Scientist: The target is RNase HI from Bacteroidota: MKGEICASSPPTGGVRGLFIDGSVNNHLKVGYGAALLLSENEYSLLNLKERIVIQKFVDTSSTKLELQTFIWAIEELVDSAQKVVIYTDSQNIIGLPGRRKTLEENDFHSKKGKLLNHHALYLEFFEVLDSIDCEFVKVKGHKVGRDKDFIDDIFSMVDRAARKAIRDLN

The starting nanobody, numbered sequentially like the target, is: QLQLVESGGGLVQAGGSLRLSCTASGSALAMGWFRQGPGKEREFVASIRVSSGSTYYVDSVKGRFTISRDNAKNTLYLQMNSLKSEDTAVYYCAAMVREGRDWVDHWGKGTRVTVSS

Modelled complex:
């Protein structure tokens, strides 16, 4: 996978790295998005846990949360003048730009003429996407062991932060 | 419990060298060095991923500092060459370990490095 090769090296030249992930309790319909924004020289694995930002979302689902987390993370963390590499394991998020033309041509309706679920979030996703200069890199989830690199380990921290937030629901 | 004990700090003239050591009492995913200069916030210096040996450095020390680890001695090293007055700081050894379901950063008490002009 091309993204895995690219994911082995942190960005340089003033390009920032944004790590996003989320976790949802489908029974409670509550989820948490987690994000970490790193500049060059910050890919240490150490002292990063406190820098992970967490956002609660209510009345949500796995698909909804992925969109909400992307939108929230960009709006909260990313200066629109900066190029950013976005690390995610969400194929839905990565694939959404390629579906844009078809979605817009169909006015966000299915072949059966029904308005797509979460169509307002798709519109917001594209508005946010247009406001930044970004590239997506897919991170394989659930990697362990000696073959992981710094990018994989940092993503695992963000994933665990989202999962911990769900576990700490009281 | 992981314990981190630093040594090797001292007074050195600009252009000189020092080697810092950090002995760990357990195992970690990553280990590294941070420093805190007078009136400054603690900043990252260098890290090493224990299983792969991969290293990462802040730009200001690249080419001058080398991080390494001796697995047999459970000891982390920072070789500091071509020292400058701006390298004056308390240097802290740090490690990230898994405790239960969490990743936890552990810190040593620090060792002072003073670089005189």
């Amino acid at each position: 996978m091309k993204g895995e090769i690219c994911a082995s090296s942190p960005p340089t030249g003033g390009v920032r790295g944004l790590f996003i992930d989320g976790s949802v309790n489908n029974h409670l319909k509550v989820g948490y998005g987690a994000a970490l924004l790193l500049s060059e020289n910050e890919y240490s694995l150490l002292n990063l846990k406190e820098r992970i930002v967490i956002q609660k979302f209510v009345d949500t689902s796995s698909t909804k949360l992925e969109l909400q987390t992307f939108i929230w993370a960009i709006e909260e963390l990313v200066d629109s003048a900066q190029k950013v590499v976005i690390y995610t394991d969400s194929q839905n998020i990565i694939g959404l730009p390629g579906r844009r033309k078809t979605l817009e041509e169909n006015d966000f309706h299915s072949k059966k003429g029904k308005l797509l679920n979460h169509h307002a979030l798709y519109l917001e996703f594209f508005e946010v996407l247009d406001s930044i200069d970004c590239e997506f890199v897919k991170v394989k989830g659930h990697k362990v062991g000696r073959d992981k690199d710094f990018i994989d380990d940092i993503f695992s921290m963000v994933d665990r932060a989202a999962r911990k937030a769900i576990r700490d629901l009281n | 419990q992981l314990q981190l004990v630093e040594s090797g700090g001292g007074l050195v003239q600009a252009g000189g060298s020092l080697r810092l050591s950090c002995t760990a009492s357990g195992s970690a995913l990553a280990m590294g060095w941070f420093r805190q200069g007078p009136g400054k916030e603690r900043e990252f210096v260098a890290s090493i991923r224990v299983s792969s040996g991969s290293t990462y450095y802040v730009d200001s020390v690249k080419g001058r500092f080398t991080i390494s680890r001796d697995n047999a001695k459970n000891t982390l090293y920072l070789q500091m060459n071509s020292l400058k007055s701006e390298d004056t700081a308390v240097y802290y050894c740090a490690a990230m370990v898994r405790e239960g379901r969490d990743w936890v950063d552990h810190w040593g008490k620090g060792t002072r490095v003073t670089v005189s002009s």

All structures and binding effects here are computed, not measured.

What do R101Y and D102L do in the binder's CDR3?

Colleague: The pair is strongly disfavored by the calculation. Arg101 lies against target Arg167 despite their like charges, and Asp102 touches target Lys164. The variant cannot be placed reliably, so its contacts are unknown. Losing an acid beside a lysine may hurt, but neither edit is isolated.

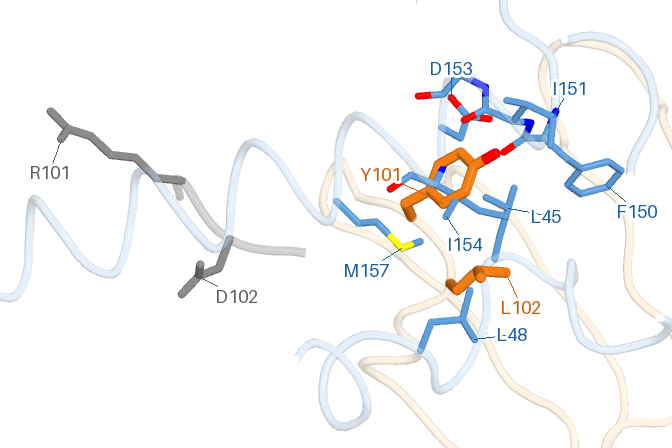
R101Y and D102L are overlaid on the parent pose near target Leu45, Phe150 and Met157, with old side chains gray, new ones orange and target residues blue. Here and below, any dashes link polar atoms that lie close in one sampled model; the text goes by what most predictions agree on, which may be fewer bonds.

Scientist: What about A30V, in CDR1?

Colleague: It ranks worse, so the parent sequence stays. Ala30 rests on target Leu45. Valine adds two methyl groups, but without a dependable pose, the contacts don't explain the drop.

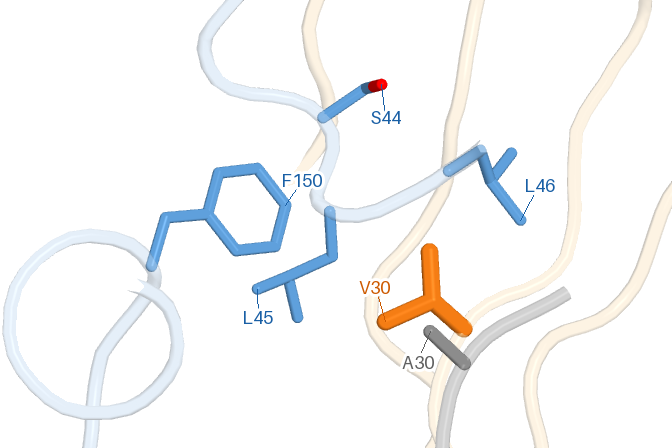
A30V is shown with target Leu45, Leu46 and Phe150.

Scientist: And S47A with S52G, around CDR2?

Colleague: Predicted affinity increases, and both edits enter the parent sequence. Ser47 hydrogen-bonds to the backbone of target Ser44, whereas Ala47 packs against that residue and target Phe150. Position 52 only grazes target Arg146 either way. Elsewhere, the binder gains contacts with target Pro10 and Asp149, while others lapse, including Ala30's with target Leu45. A methyl may suit the phenyl ring better than a hydroxyl does, though glycine's flexibility could also contribute.

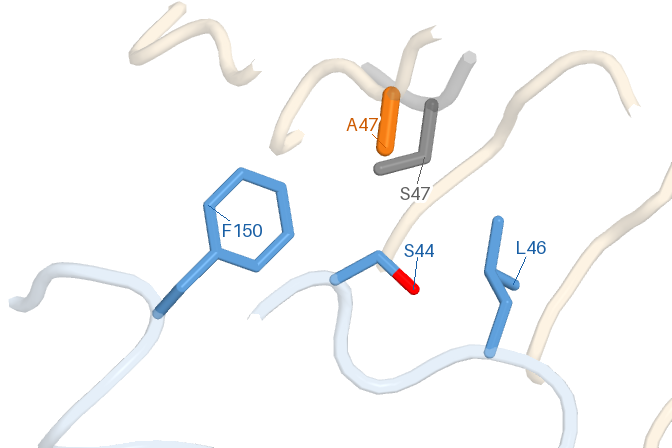
S47A is shown with target Ser44, Leu46 and Phe150.

Scientist: How does R49L fare in CDR2?

Colleague: It ranks far worse. Arg49 forms a salt bridge with target Asp153 and hydrogen-bonds to the target backbone at Gly145 and Lys148. Leucine's side chain can do neither, which probably explains why no clear binding mode emerges.

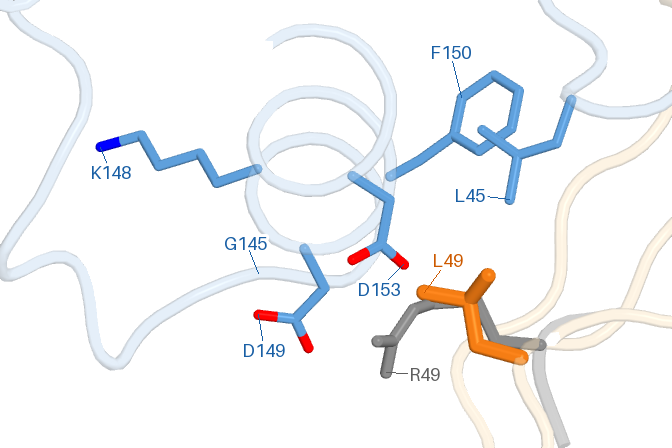
R49L appears beside target Gly145, Lys148 and Asp153.

Scientist: What happens with A47I?

Colleague: Predicted affinity decreases sharply. Isoleucine keeps alanine's contact with target Phe150 but loses target Ser44, and binder Ser51 loses its hydrogen bond to target Gly145. The branched side chain seems too bulky here and may displace its neighbors.

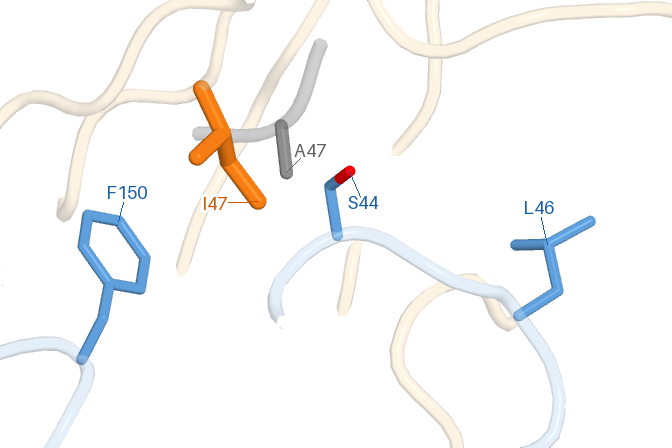
A47I appears beside target Ser44, Leu46 and Phe150.

Scientist: And D105G, late in CDR3?

Colleague: That is computed to be very unfavorable. Asp105 hydrogen-bonds to the backbone of target Asn47. Glycine removes the acceptor and may loosen the loop, though the variant's placement is uncertain.

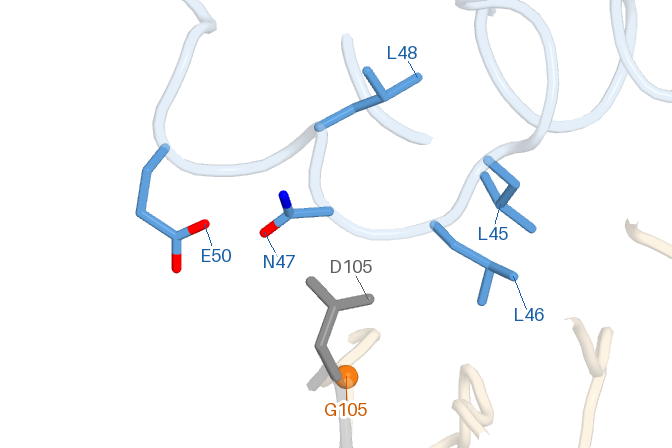
D105G is overlaid on the parent pose near target Leu46, Asn47 and Leu48.

Scientist: Suppose R49K is combined with R98G in CDR3?

Colleague: The design ranks far worse, with no trustworthy pose. Lysine keeps the charge facing target Asp153, but lacks arginine's broad array of hydrogen-bond donors. Glycine removes a like charge near target Arg160 while adding flexibility. Either edit could be responsible.

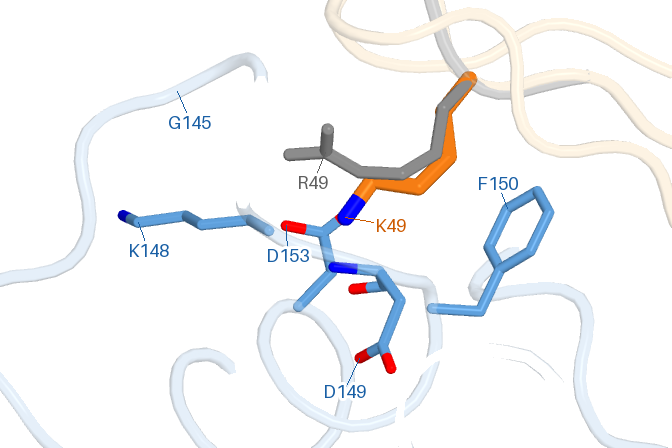
R49K is overlaid on the parent pose near target Gly145, Lys148 and Asp153.

Scientist: What does W103Y do in CDR3?

Colleague: The calculation strongly disfavors it. Trp103 contacts target Leu45, Ser156, Met157 and Arg160, and its backbone hydrogen-bonds to target Lys49. Tyrosine's contacts are unresolved, but its smaller ring may not span that patch.

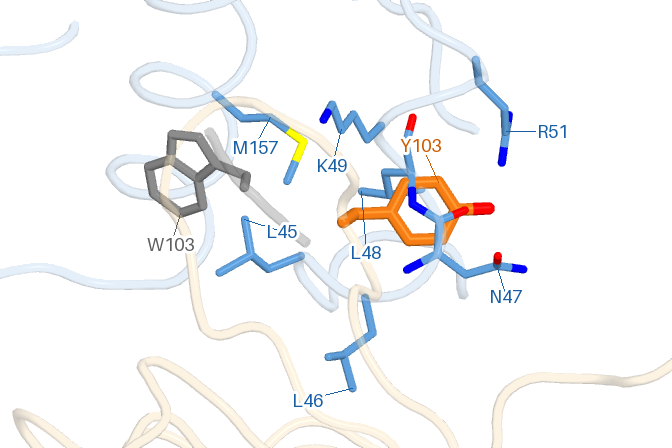
W103Y is laid onto the parent pose by target Leu45, Lys49 and Met157.

Scientist: And S51K together with W103L?

Colleague: Predicted affinity decreases steeply. Ser51 hydrogen-bonds to the target backbone at Gly145 and Arg146, where lysine may be too long, and leucine offers less surface than tryptophan. No reliable complex emerges, and the two effects cannot be separated.

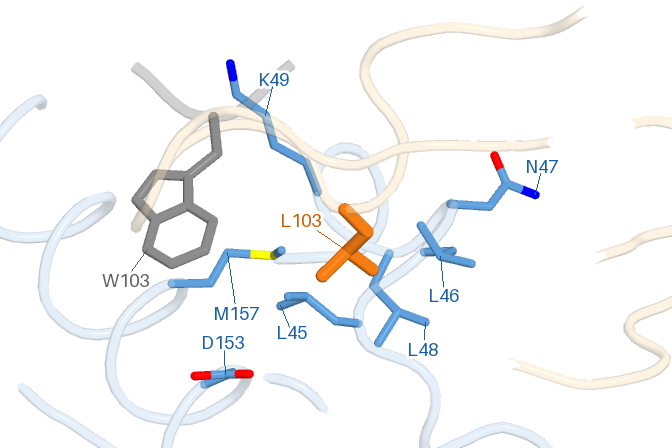
W103L is laid onto the parent pose by target Leu45, Lys49 and Met157.

Scientist: How about R98Y?

Colleague: It is favored by the calculation and joins the parent sequence. Arg98 puts a positive charge near target Arg160, whereas Tyr98 packs against it, plausibly replacing repulsion with the attraction between a ring and a cation. Binder Ala30 also regains target Leu45 and Ala94 reaches target Leu46, although binder Met96 and Trp103 let go of that Leu45.

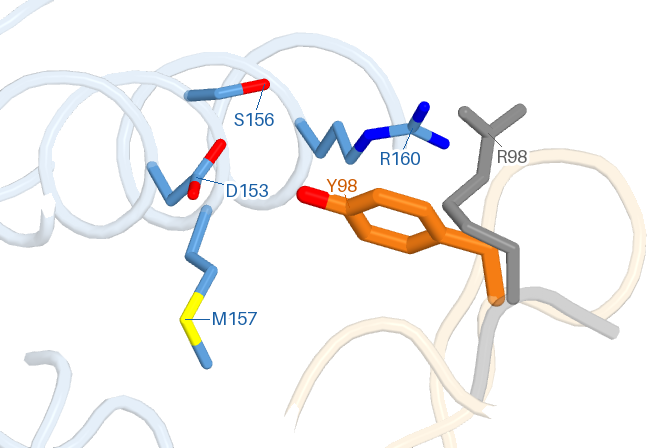
R98Y is shown with target Ser156, Met157 and Arg160.

Scientist: What follows from W103E?

Colleague: It ranks far worse. Trp103 now lies against target Lys49, Ile52 and Met157. Glutamate might complement the lysine, but it brings charge to a largely nonpolar patch and gives up the ring. The model finds no convincing fit.

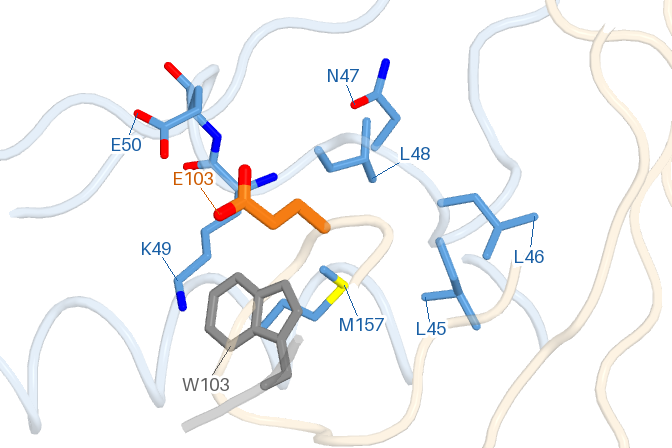
W103E is overlaid on the parent pose near target Lys49, Glu50 and Met157.

Scientist: And R49Q plus Y98D?

Colleague: Together they are computed to be highly unfavorable, leaving the pose undetermined. Glutamine cannot keep the salt bridge to target Asp153. Aspartate offers target Arg160 an opposite charge but sacrifices tyrosine's packing surface. Both losses may matter.

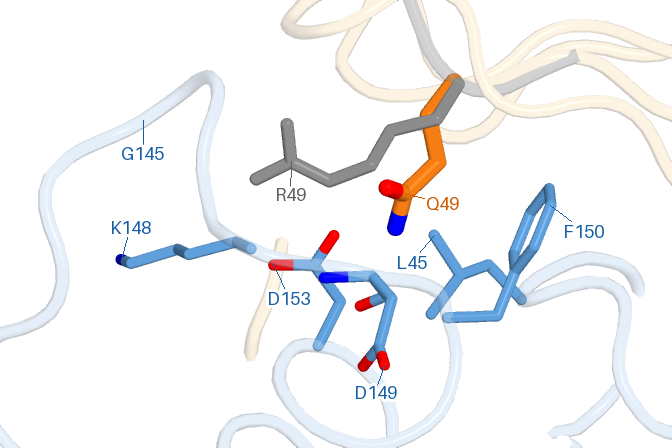
R49Q is laid onto the parent pose by target Lys148, Asp149 and Asp153.

Scientist: What about Y98I alone?

Colleague: It is heavily disfavored by the calculation. Isoleucine's contacts can't be assigned, but it lacks the flat ring that Tyr98 can lay against target Arg160. Merely being uncharged here appears insufficient.

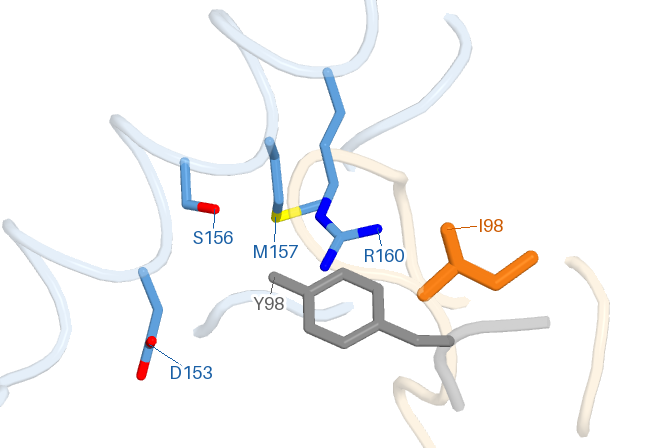
Y98I is overlaid on the parent pose near target Met157 and Arg160.

Scientist: How does R49S compare?

Colleague: It ranks far below the parent sequence and yields no settled pose. Serine is neutral and probably too short to reach target Asp153 or Gly145. Like the leucine, lysine and glutamine designs, this fits a need for arginine's combined reach, charge and hydrogen bonding.

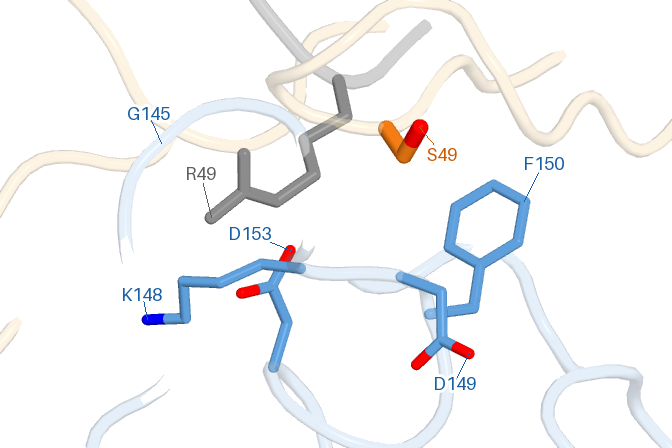
R49S appears beside target Gly145, Phe150 and Asp153.

Scientist: What does A30V do in the current parent sequence?

Colleague: Here predicted affinity increases, and the edit is kept. Ala30 touches only target Leu45, while Val30 also reaches target Leu46 and Phe150. Binder Ser51 gains a hydrogen bond to the target backbone at Arg146, and binder Tyr56 does so at Glu42 and Tyr43. The same edit ranks worse in the starting sequence, so the intervening edits may seat the binder in a way that lets valine fill this hydrophobic space.

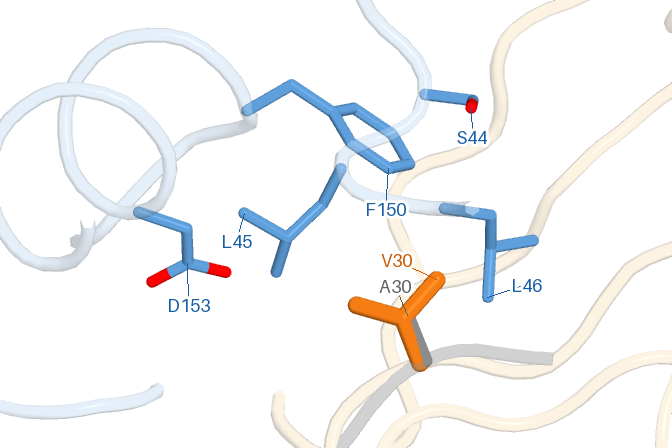
A30V appears beside target Leu45, Leu46 and Phe150.

Scientist: And A94W with D105Y, at opposite ends of CDR3?

Colleague: That design ranks far worse. Trp94 touches target Leu46, as alanine does. Tyr105 presses on the same leucine and hydrogen-bonds to the target backbone at Leu45 instead of Asn47. Despite some new hydrogen bonds elsewhere, binder Leu29, Val30 and Phe34 lose contact with target Leu45, Leu46 and Asn47, respectively. Two large rings may crowd this loop.

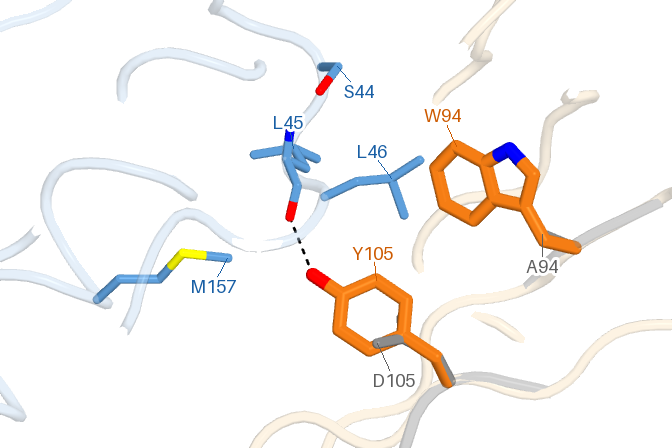
A94W and D105Y are shown near target Leu45 and Leu46, with the parent laid onto the new pose.

Scientist: What about A28T, in CDR1?

Colleague: Predicted affinity is essentially unchanged, so Ala28 stays. Neither residue holds a steady contact with the target. Binder Trp103 swaps some partners and Leu29 leaves target Leu45, with no evident net effect.

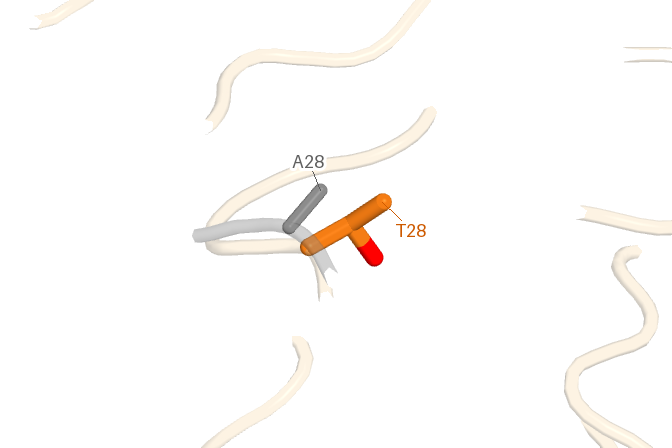
A28T is shown with no target residue close enough to draw.

Scientist: And G32K, just after CDR1, with M96E in CDR3?

Colleague: The calculation strongly disfavors the pair. Gly32 brushes target Leu46, and Met96 rests on target Leu45. The new arrangement is uncertain, but burying either charge against those leucines would probably be costly.

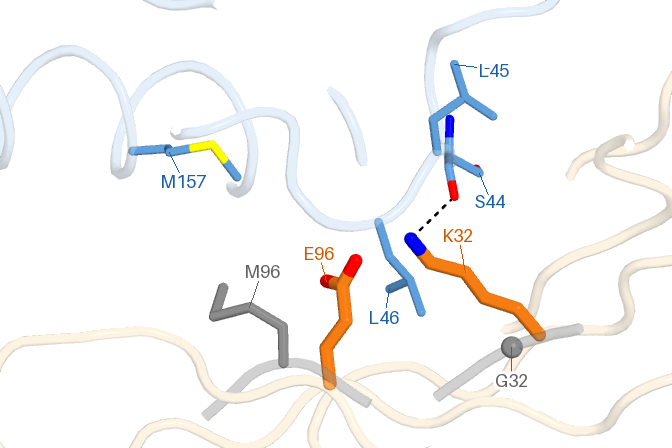
G32K and M96E are shown with target Leu45, Leu46 and Met157.

Scientist: Which design ranks best overall?

Colleague: The one carrying A30V, S47A, S52G and R98Y, which ranks far better than the start and has a confidently predicted interface: QLQLVESGGGLVQAGGSLRLSCTASGSALVMGWFRQGPGKEREFVAAIRVSGGSTYYVDSVKGRFTISRDNAKNTLYLQMNSLKSEDTAVYYCAAMVYEGRDWVDHWGKGTRVTVSS

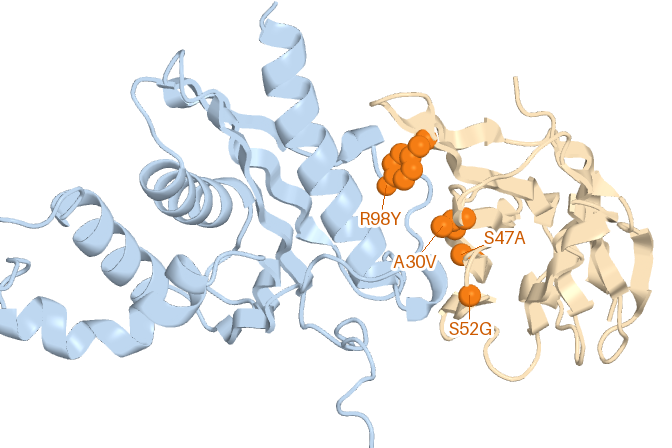
The final complex has the target in pale blue, the binder in pale orange and side chains that differ from the start as orange spheres.

Scientist: So what does this target want from a binder?

Colleague: The predictions favor arginine at binder position 49, pairing with target Asp153 and the nearby backbone, and tryptophan at 103, covering the patch around target Met157. They favor tyrosine at 98 against target Arg160, and aspartate at 105 for the backbone of target Asn47. Binder Tyr56 also makes extensive modelled contacts, though no edit tests it.

Near target Leu45, Leu46 and Phe150, modest nonpolar side chains are preferred: alanine at 47, seen only alongside Gly52, and valine at 30 once the other retained edits are present. The predictions argue against bulk at 47 and against replacing Arg49 or Trp103. Judging from paired edits, they also discourage large rings at 94 and 105, charges at 32 and 96, and swapping the charged residues at 101 and 102 for hydrophobic ones.